# Substitutions in a minibinder against a winged helix-turn-helix regulator

The target was a winged helix-turn-helix transcriptional regulator from Bacteroidota. Its site was a helical surface with aromatic side chains flanked by polar and charged ones.

Target sequence: MSDEKNTYCKCLYYSANALARIITKIAEEEFVVVNLAPSYAFVVMTVNKRPGLLAGELAEIMMLTPSTVTRLLEKLENQQLVKRHTEGRITMIYPTPKSVEINQEIQAAWFKLYTRYTDILGKEFAQQLTEDIFISAVKLDTK

Starting binder, 71 residues: NEVKEAFKIMYEMLDNLDDDEEFKKLLKRLKELIEKIKKSKKKNSKKAKELIKELEDFIDFVEFLRKRSNQ

Predicted structure:
Amino acid sequence: MSDEKNTYCKCLYYSANALARIITKIAEEEFVVVNLAPSYAFVVMTVNKRPGLLAGELAEIMMLTPSTVTRLLEKLENQQLVKRHTEGRITMIYPTPKSVEINQEIQAAWFKLYTRYTDILGKEFAQQLTEDIFISAVKLDTK
Amino acid sequence: NEVKEAFKIMYEMLDNLDDDEEFKKLLKRLKELIEKIKKSKKKNSKKAKELIKELEDFIDFVEFLRKRSNQ
């Protein structure tokens, strides 16, 4: 971090976005082996853990809009990594044999991501930071 | 073999984060495996030390994942 020349680091918006870009780059590096962007990989893991999960529940878990979730699911279904079943206004999401096969590699990439930034930041600092960021997002989200 | 058993336990723990009884059973087995490696003839090898660190880091990871937020 620069010393006194960059006062924008005192703004939560600026610093959160800087961190988001940096951690995203690190995550992309660790997830190369599964050939999925990290956000897609997390959806695959979530669906494998909760087969039949509703698209609305997925949106809440991922903190994404319904339209964004729909676009993610369309891409994953085109790659045969999830299977959608729609009945009326309800969409249920299921894993596929292909997503079951790669799920352990995704979990390994997730663990490697955790290890990489905890080795750099220190485990206690990284865990506290993670909790503080998530709690802040929940508090600031004024739905 | 210890390496294969360790990875099997690790993946089962991730699949059972919400099942408190099964998770605790798997955690006990993993800790026992770590102690077995620490008592082995190969305990001072580079591979054994790296494996022990990885398993201990993994325990830290899954314990953090199970930690509930204060909400």
């Amino acid at each position: 971090m620069s010393d006194e020349k960059n006062t924008y680091c005192k703004c939560l918006y600026y610093s959160a976005n800087a961190l988001a870009r940096i951690i995203t780059k690190i995550a992309e590096e660790e997830f190369v082996v599964v050939n999925l962007a990290p956000s897609y990989a997390f959806v695959v893991m979530t669906v494998n853990k909760r087969p039949g999960l509703l698209a609305g529940e997925l949106a809440e878990i991922m903190m994404l809009t319904p339209s964004t979730v729909t676009r993610l699911l369309e891409k994953l279904e085109n790659q045969q990594l999830v299977k959608r079943h729609t009945e009326g206004r309800i969409t249920m999401i299921y894993p596929t044999p292909k997503s079951v096969e790669i799920n352990q590699e995704i979990q390994a990439a997730w663990f490697k991501l955790y290890t990489r930034y905890t080795d750099i930041l220190g485990k206690e600092f990284a865990q506290q930071l993670t909790e503080d960021i998530f709690i802040s997002a929940v508090k600031l989200d004024t739905k | 073999n210890e390496v294969k058993e360790a990875f099997k336990i690790m993946y089962e723990m991730l699949d059972n984060l919400d099942d408190d009884e099964e998770f605790k059973k798997l955690l006990k087995r993993l800790k026992e495996l770590i102690e077995k490696i620490k008592k082995s003839k190969k305990k001072n090898s580079k591979k054994a030390k790296e494996l022990i660190k990885e398993l201990e880091d993994f325990i830290d990871f899954v314990e953090f994942l199970r930690k509930r937020s204060n909400q």

All structures and effects on binding came from computational prediction, and none was measured. Each round altered the incumbent, the best design up to that point. Substitutions were always in the binder, and residues numbered above 100 belong to the target.

## Round 1: tyrosine in place of Lys53, tryptophan in place of Phe58

In the binder's third helix, Lys53 formed a salt bridge with target Asp119, and Phe58 lay against target Phe111. Predicted binding was far weaker. The variant could not be placed reliably, but lost charge pairing and excess bulk were both plausible causes.

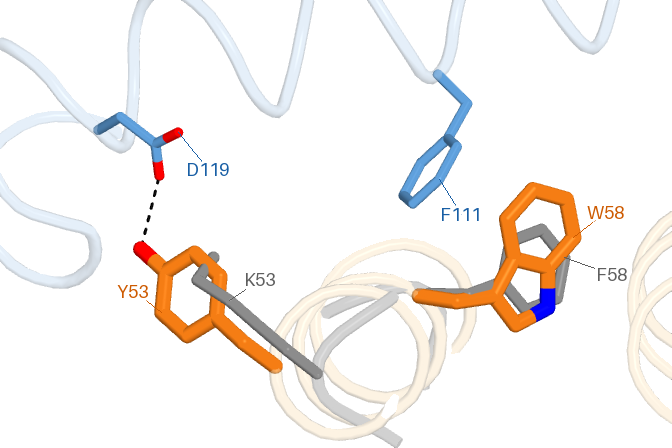
Tyr53 and Trp58 near Phe111 and Asp119, with old side chains gray, new ones orange and target residues blue. Only one of the repeated predictions is pictured each time, with dashes for its possible hydrogen bonds; the description keeps to bonds found in a majority of the models.

## Round 2: tryptophan in place of Glu2, phenylalanine in place of Tyr11

In the first helix, Glu2 had no lasting contact, while Tyr11 touched target Gln104. The variant was predicted to bind better and became the incumbent. Phe11 reached Gln107 as well as Gln104, whereas Trp2 found no steady partner. Removing the hydroxyl may have let the ring settle closer.

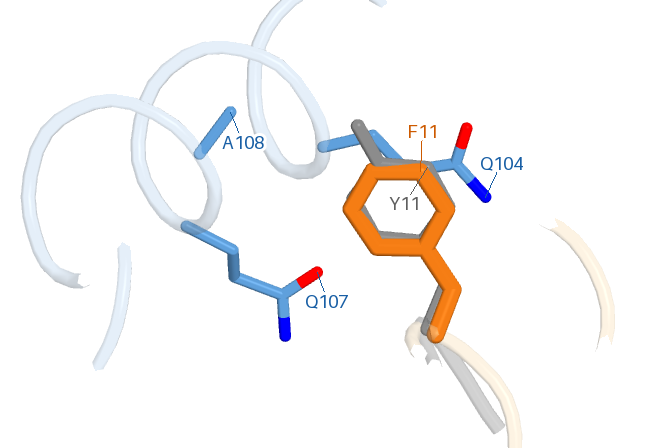
Phenylalanine in place of Tyr11, beside target Gln104, Gln107 and Ala108.

## Round 3: alanine in place of Asp60, isoleucine in place of Phe61

On the third helix, Asp60 hydrogen-bonded to target Tyr114 and Gln127 and touched Lys123; Phe61 nestled against Trp110, Phe111 and Tyr114. The pair was predicted to be severely damaging. No dependable arrangement emerged, perhaps because polar bonding and aromatic packing were removed together.

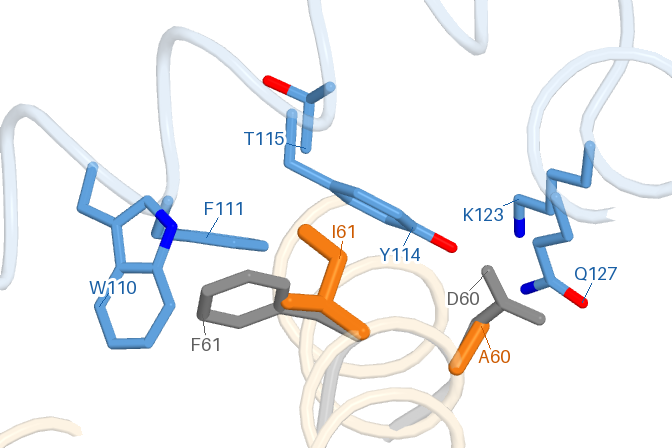
Ala60 and Ile61 laid onto the earlier pose, near target Trp110, Phe111, Tyr114 and Gln127.

## Round 4: methionine in place of Leu14, threonine in place of Glu54

Leu14, in the first helix, touched target Gln107, and Glu54, in the third, touched Phe111. This design was expected to be a stronger binder, and both substitutions were kept. Met14 added contact with Trp110, while Thr54 stayed against Phe111. Either methionine's reach or the removal of a charge beside an aromatic ring could have helped.

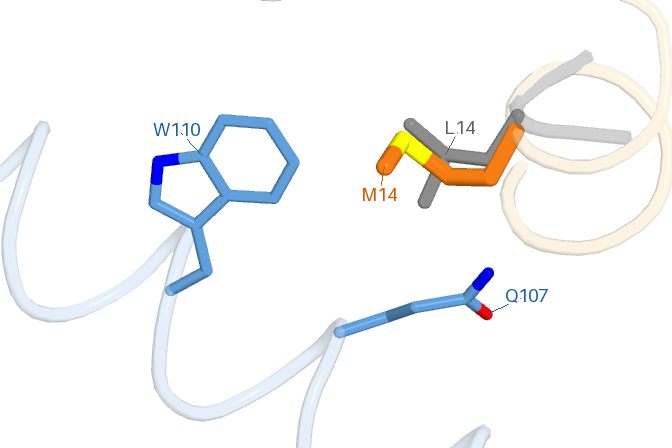
Methionine in place of Leu14, with target Gln107 and Trp110.

## Round 5: methionine in place of Phe61, arginine in place of Asn70

Phe61 rested on the target's aromatic cluster, and Asn70, in the binder's tail, only grazed Ile135. Predicted binding was weaker. Both new residues kept the same neighbours, and binder Asp15 gained a hydrogen bond to Gln107. A flexible chain may have fitted the cluster less well than a flat ring.

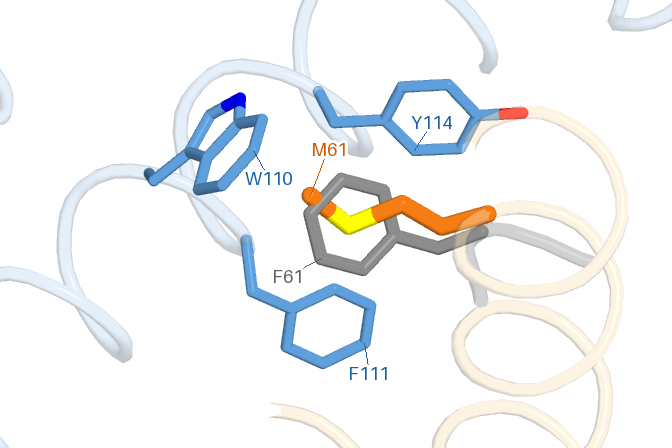
Methionine in place of Phe61, against target Trp110, Phe111 and Tyr114.

## Round 6: glutamate in place of Asp57, serine in place of Asp60

In this incumbent, both third-helix aspartates formed salt bridges with target Lys123; Asp57 also touched Phe111 and sat near the like-charged Asp119. The substitutions were predicted to destabilize the complex. Glu57 reached Thr115 and Ser60 hydrogen-bonded to Tyr114 and Gln127, but the bridges to Lys123 vanished, as did binder Lys53's bridge to Asp119. Those losses probably outweighed the gains.

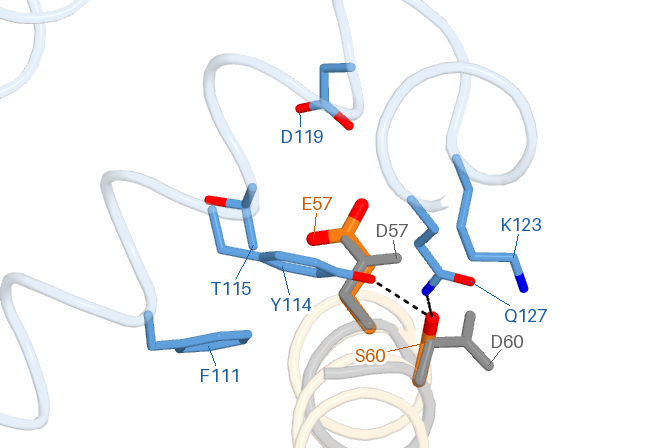
Glu57 and Ser60 among target Phe111, Tyr114, Thr115, Asp119, Lys123 and Gln127.

## Round 7: methionine in place of Phe58

Phe58 leaned on target Phe111. The substitution was predicted to be advantageous and was carried forward. Met58 kept that contact, while binder Phe7 gained packing against Ala108 and Phe111, and Phe11 renewed its contact with Gln107. The slimmer side chain apparently made room for the first helix to close in.

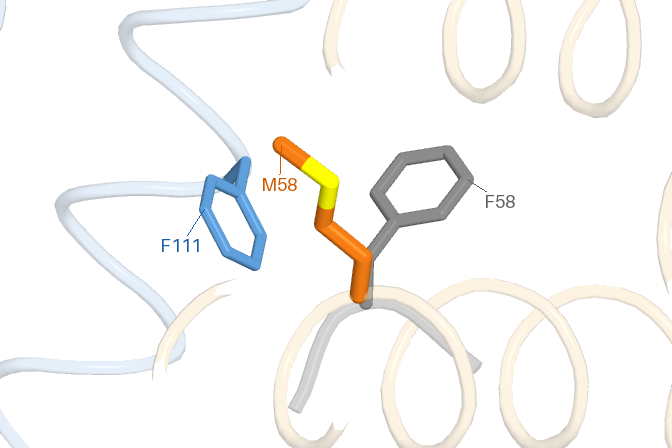
Methionine in place of Phe58, beside target Phe111.

## Round 8: tyrosine in place of Phe11, phenylalanine in place of Met58

Phe11 spanned target Gln104, Gln107 and Ala108, and Met58 touched Phe111. With these starting residues restored, the design was predicted to bind worse. Tyr11 held only Gln104, binder Phe7 lost its packing, and Asp15 lost its bond to Gln107. Salt bridges from binder Asp18 to target Lys49 and from Asp60 to Lys123 seemingly could not offset the looser first helix.

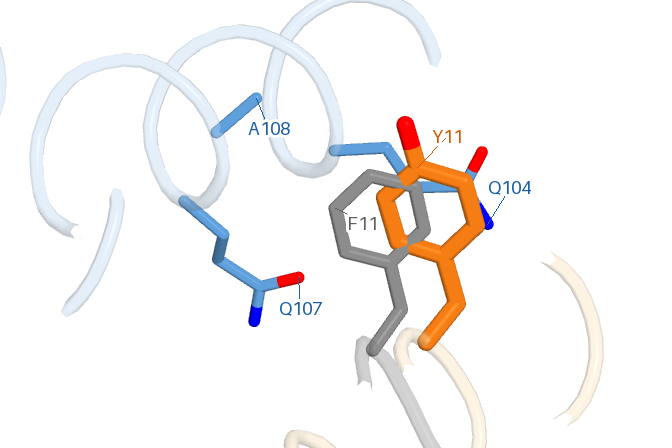
Tyrosine in place of Phe11, with target Gln104, Gln107 and Ala108.

## Round 9: phenylalanine in place of Leu65

Leu65, late in the third helix, contacted target Trp110. The variant was expected to be a weaker binder. Phe65 touched both Trp110 and Tyr114, yet binder Asp60 traded its hydrogen bonds for a bridge to Lys123, and Asp15 released Gln107. The larger ring may have nudged the interface out of alignment.

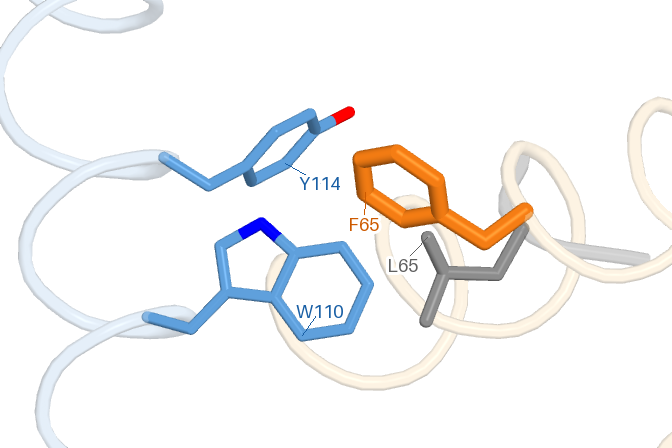
Phenylalanine in place of Leu65, near target Trp110 and Tyr114.

## Round 10: tyrosine in place of Phe7

Phe7, in the first helix, lay against target Ala108 and Phe111. Tyrosine was predicted to be tolerated, with no clear gain, so the incumbent stayed. Its ring made the same contacts, suggesting room for a hydroxyl. Binder Asp60 again swapped its hydrogen bonds for the Lys123 bridge, so that swap alone probably did not explain round 9.

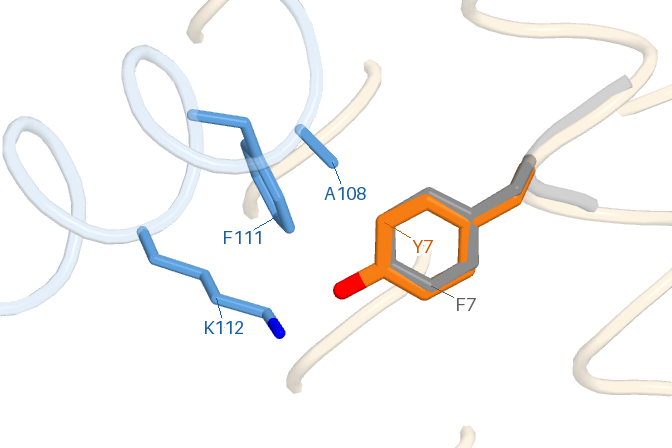
Tyrosine in place of Phe7, beside target Ala108, Phe111 and Lys112.

## Round 11: tyrosine in place of Lys53, glutamate in place of Asp60

Lys53 paired with target Asp119, and Asp60 bonded to Tyr114 and Gln127. The change was predicted to destabilize the complex greatly. Tyr53 found no stable partner, and Glu60 bridged to Lys123 without those hydrogen bonds. As in round 1, losing the lysine was a likely contributor, though it was never tested alone.

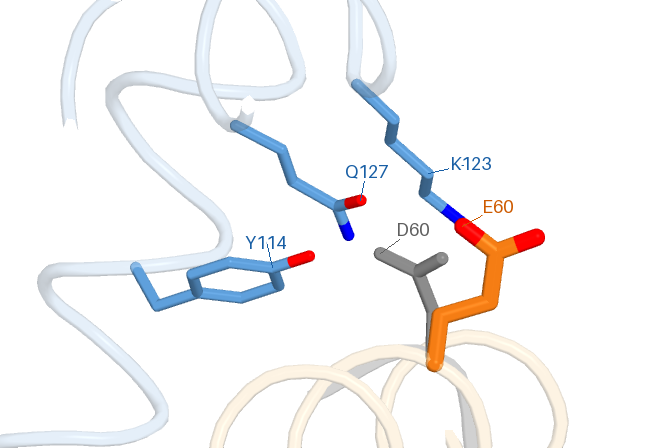
Glutamate in place of Asp60, with target Tyr114, Lys123 and Gln127.

## Round 12: lysine in place of Met58, phenylalanine in place of Asp60

Met58 sat against target Phe111, while Asp60 engaged Tyr114, Gln127 and Lys123. Predicted binding was much weaker. Lys58 still touched Phe111, but binder Phe7 and Met10 came away from it, and Phe60 retained only Lys123. A charge in a nonpolar patch and the missing hydrogen bonds could each have been costly.

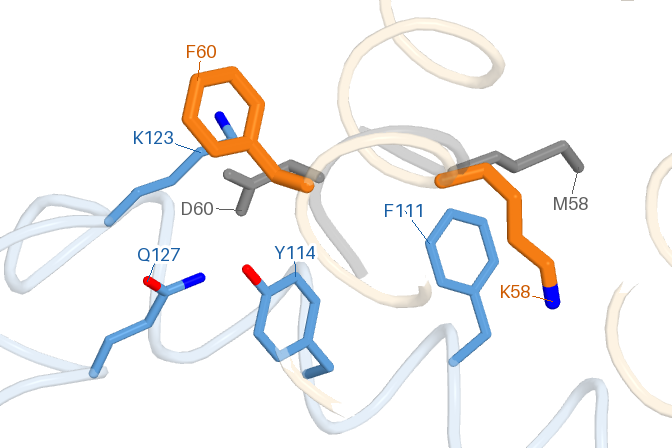
Lys58 and Phe60 near target Phe111, Tyr114, Lys123 and Gln127.

## Round 13: serine in place of Met14, glutamate in place of Gln71

Met14 contacted target Gln107 and Trp110; the terminal Gln71 had no regular partner. This variant was predicted to bind far worse. Ser14 merely brushed target Lys49, binder Asp15 lost its bond to Gln107, and Glu71 remained unengaged. Serine was probably too short and polar to fill methionine's space.

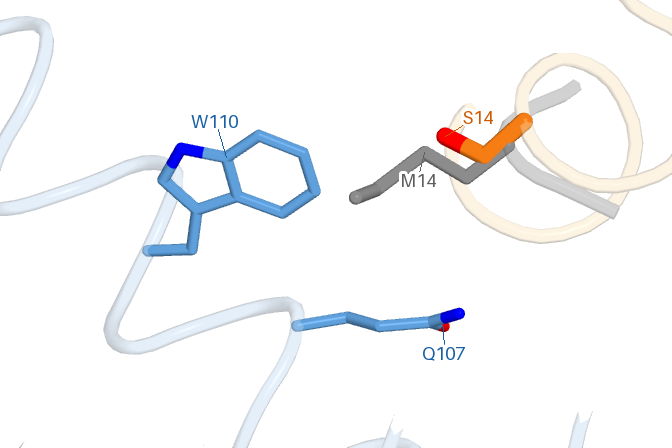
Serine in place of Met14, with target Gln107 and Trp110.

## Round 14: aspartate in place of Glu56, isoleucine in place of Phe61

Glu56, on the third helix, only skimmed target Lys123, whereas Phe61 met the aromatic cluster. The result was expected to be a much weaker binder. As in round 3, a design carrying Ile61 had no trustworthy placement, suggesting that a branched aliphatic side chain could not stand in for the ring.

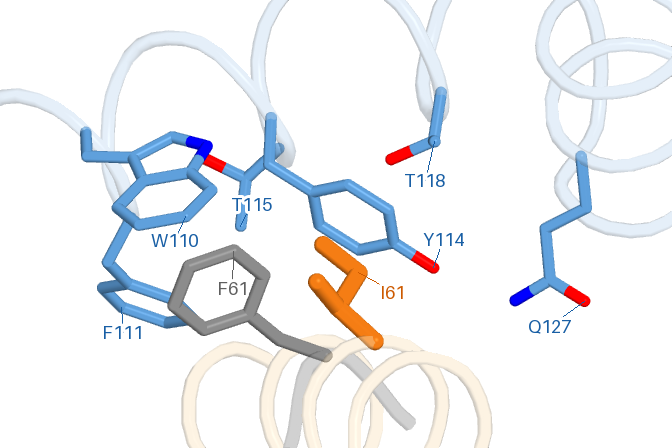
Ile61 laid onto the earlier pose, near target Trp110, Phe111 and Tyr114.

## Round 15: lysine in place of Phe11, isoleucine in place of Thr54

Phe11 covered target Gln104, Gln107 and Ala108, and Thr54 touched Phe111. Together the substitutions were predicted to be damaging. Ile54 still met Phe111, but Lys11 kept only Gln104, making the lost ring the likelier cause.

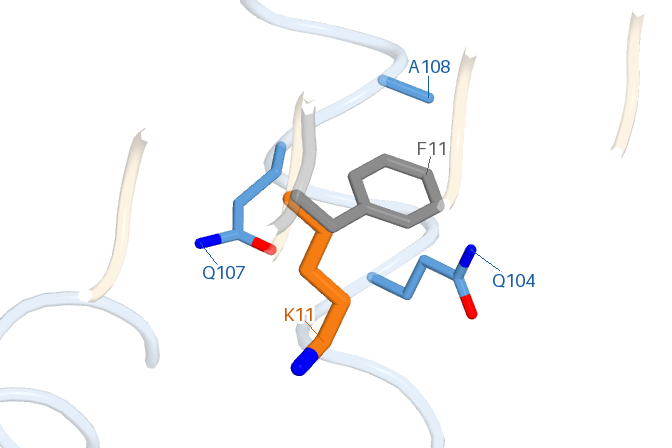
Lysine in place of Phe11, beside target Gln104, Gln107 and Ala108.

## Round 16: alanine in place of Thr54, methionine in place of Leu65

Thr54 and Leu65 rested on target Phe111 and Trp110, respectively. The design was predicted to bind worse. Met65 retained Trp110, but Ala54 scarcely reached Phe111, and binder Asp15 lost its bond to Gln107. Thinner packing around Phe111 may have contributed.

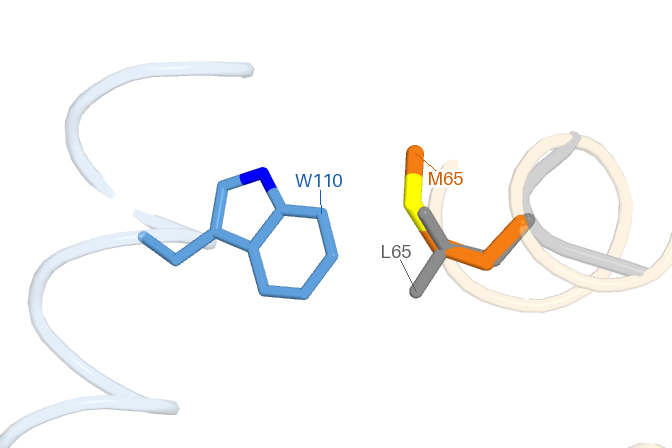
Methionine in place of Leu65, against target Trp110.

## Round 17: valine in place of Ile34

Ile34, in the second helix, made no consistent contact with the target. Predicted binding was essentially unchanged, and the incumbent was retained. Val34 made none either, which probably explained the indifference.

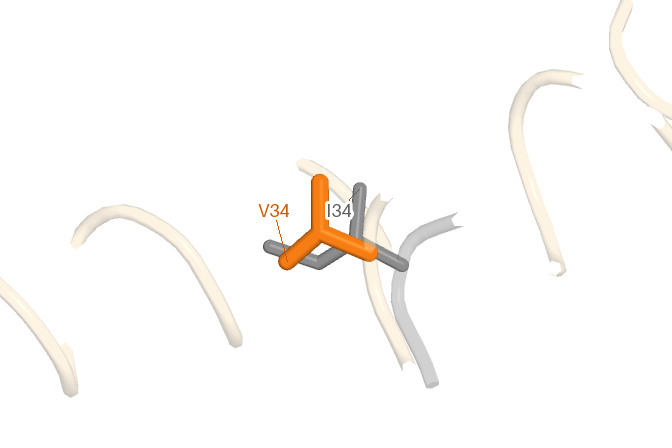
Valine in place of Ile34, with no target residue close enough to draw.

## The resulting design

The best design came from round 7 and carried Trp2, Phe11, Met14, Thr54 and Met58. It was predicted to bind far better than the starting design, and its interface was modelled with confidence.

Final sequence: NWVKEAFKIMFEMMDNLDDDEEFKKLLKRLKELIEKIKKSKKKNSKKAKELIKTLEDMIDFVEFLRKRSNQ

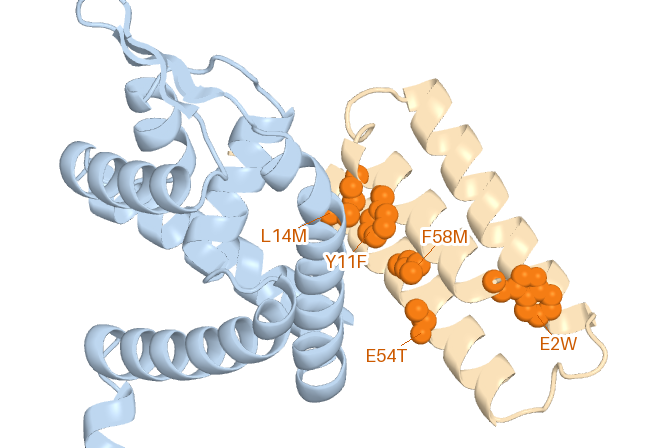
The whole complex, with the target pale blue, the binder pale orange and side chains that differ from the start as orange spheres.

## What the predictions favored

The predictions favored close nonpolar packing around target Trp110, Phe111 and Tyr114. On the binder's third helix, that meant phenylalanine at 61, methionine at 58, leucine at 65 and, less certainly, threonine at 54. On the first helix, it meant phenylalanine at 11, methionine at 14 and either phenylalanine or tyrosine at 7. Binder Met10 and Phe64 also lay against the target but were never varied.

Around this core, the favored design paired binder Lys53 with target Asp119, Asp57 with Lys123, Asp60 with Tyr114 and Gln127, and the untested Lys67 with Glu131. Designs that replaced Lys53 or these aspartates were disfavored, as were those with rings at 58 or 65, lysine at 11 or 58, serine at 14, or no ring at 61. Among interface positions, only 7, 58 and 65 were changed alone, so the other preferences remained inferences from paired substitutions.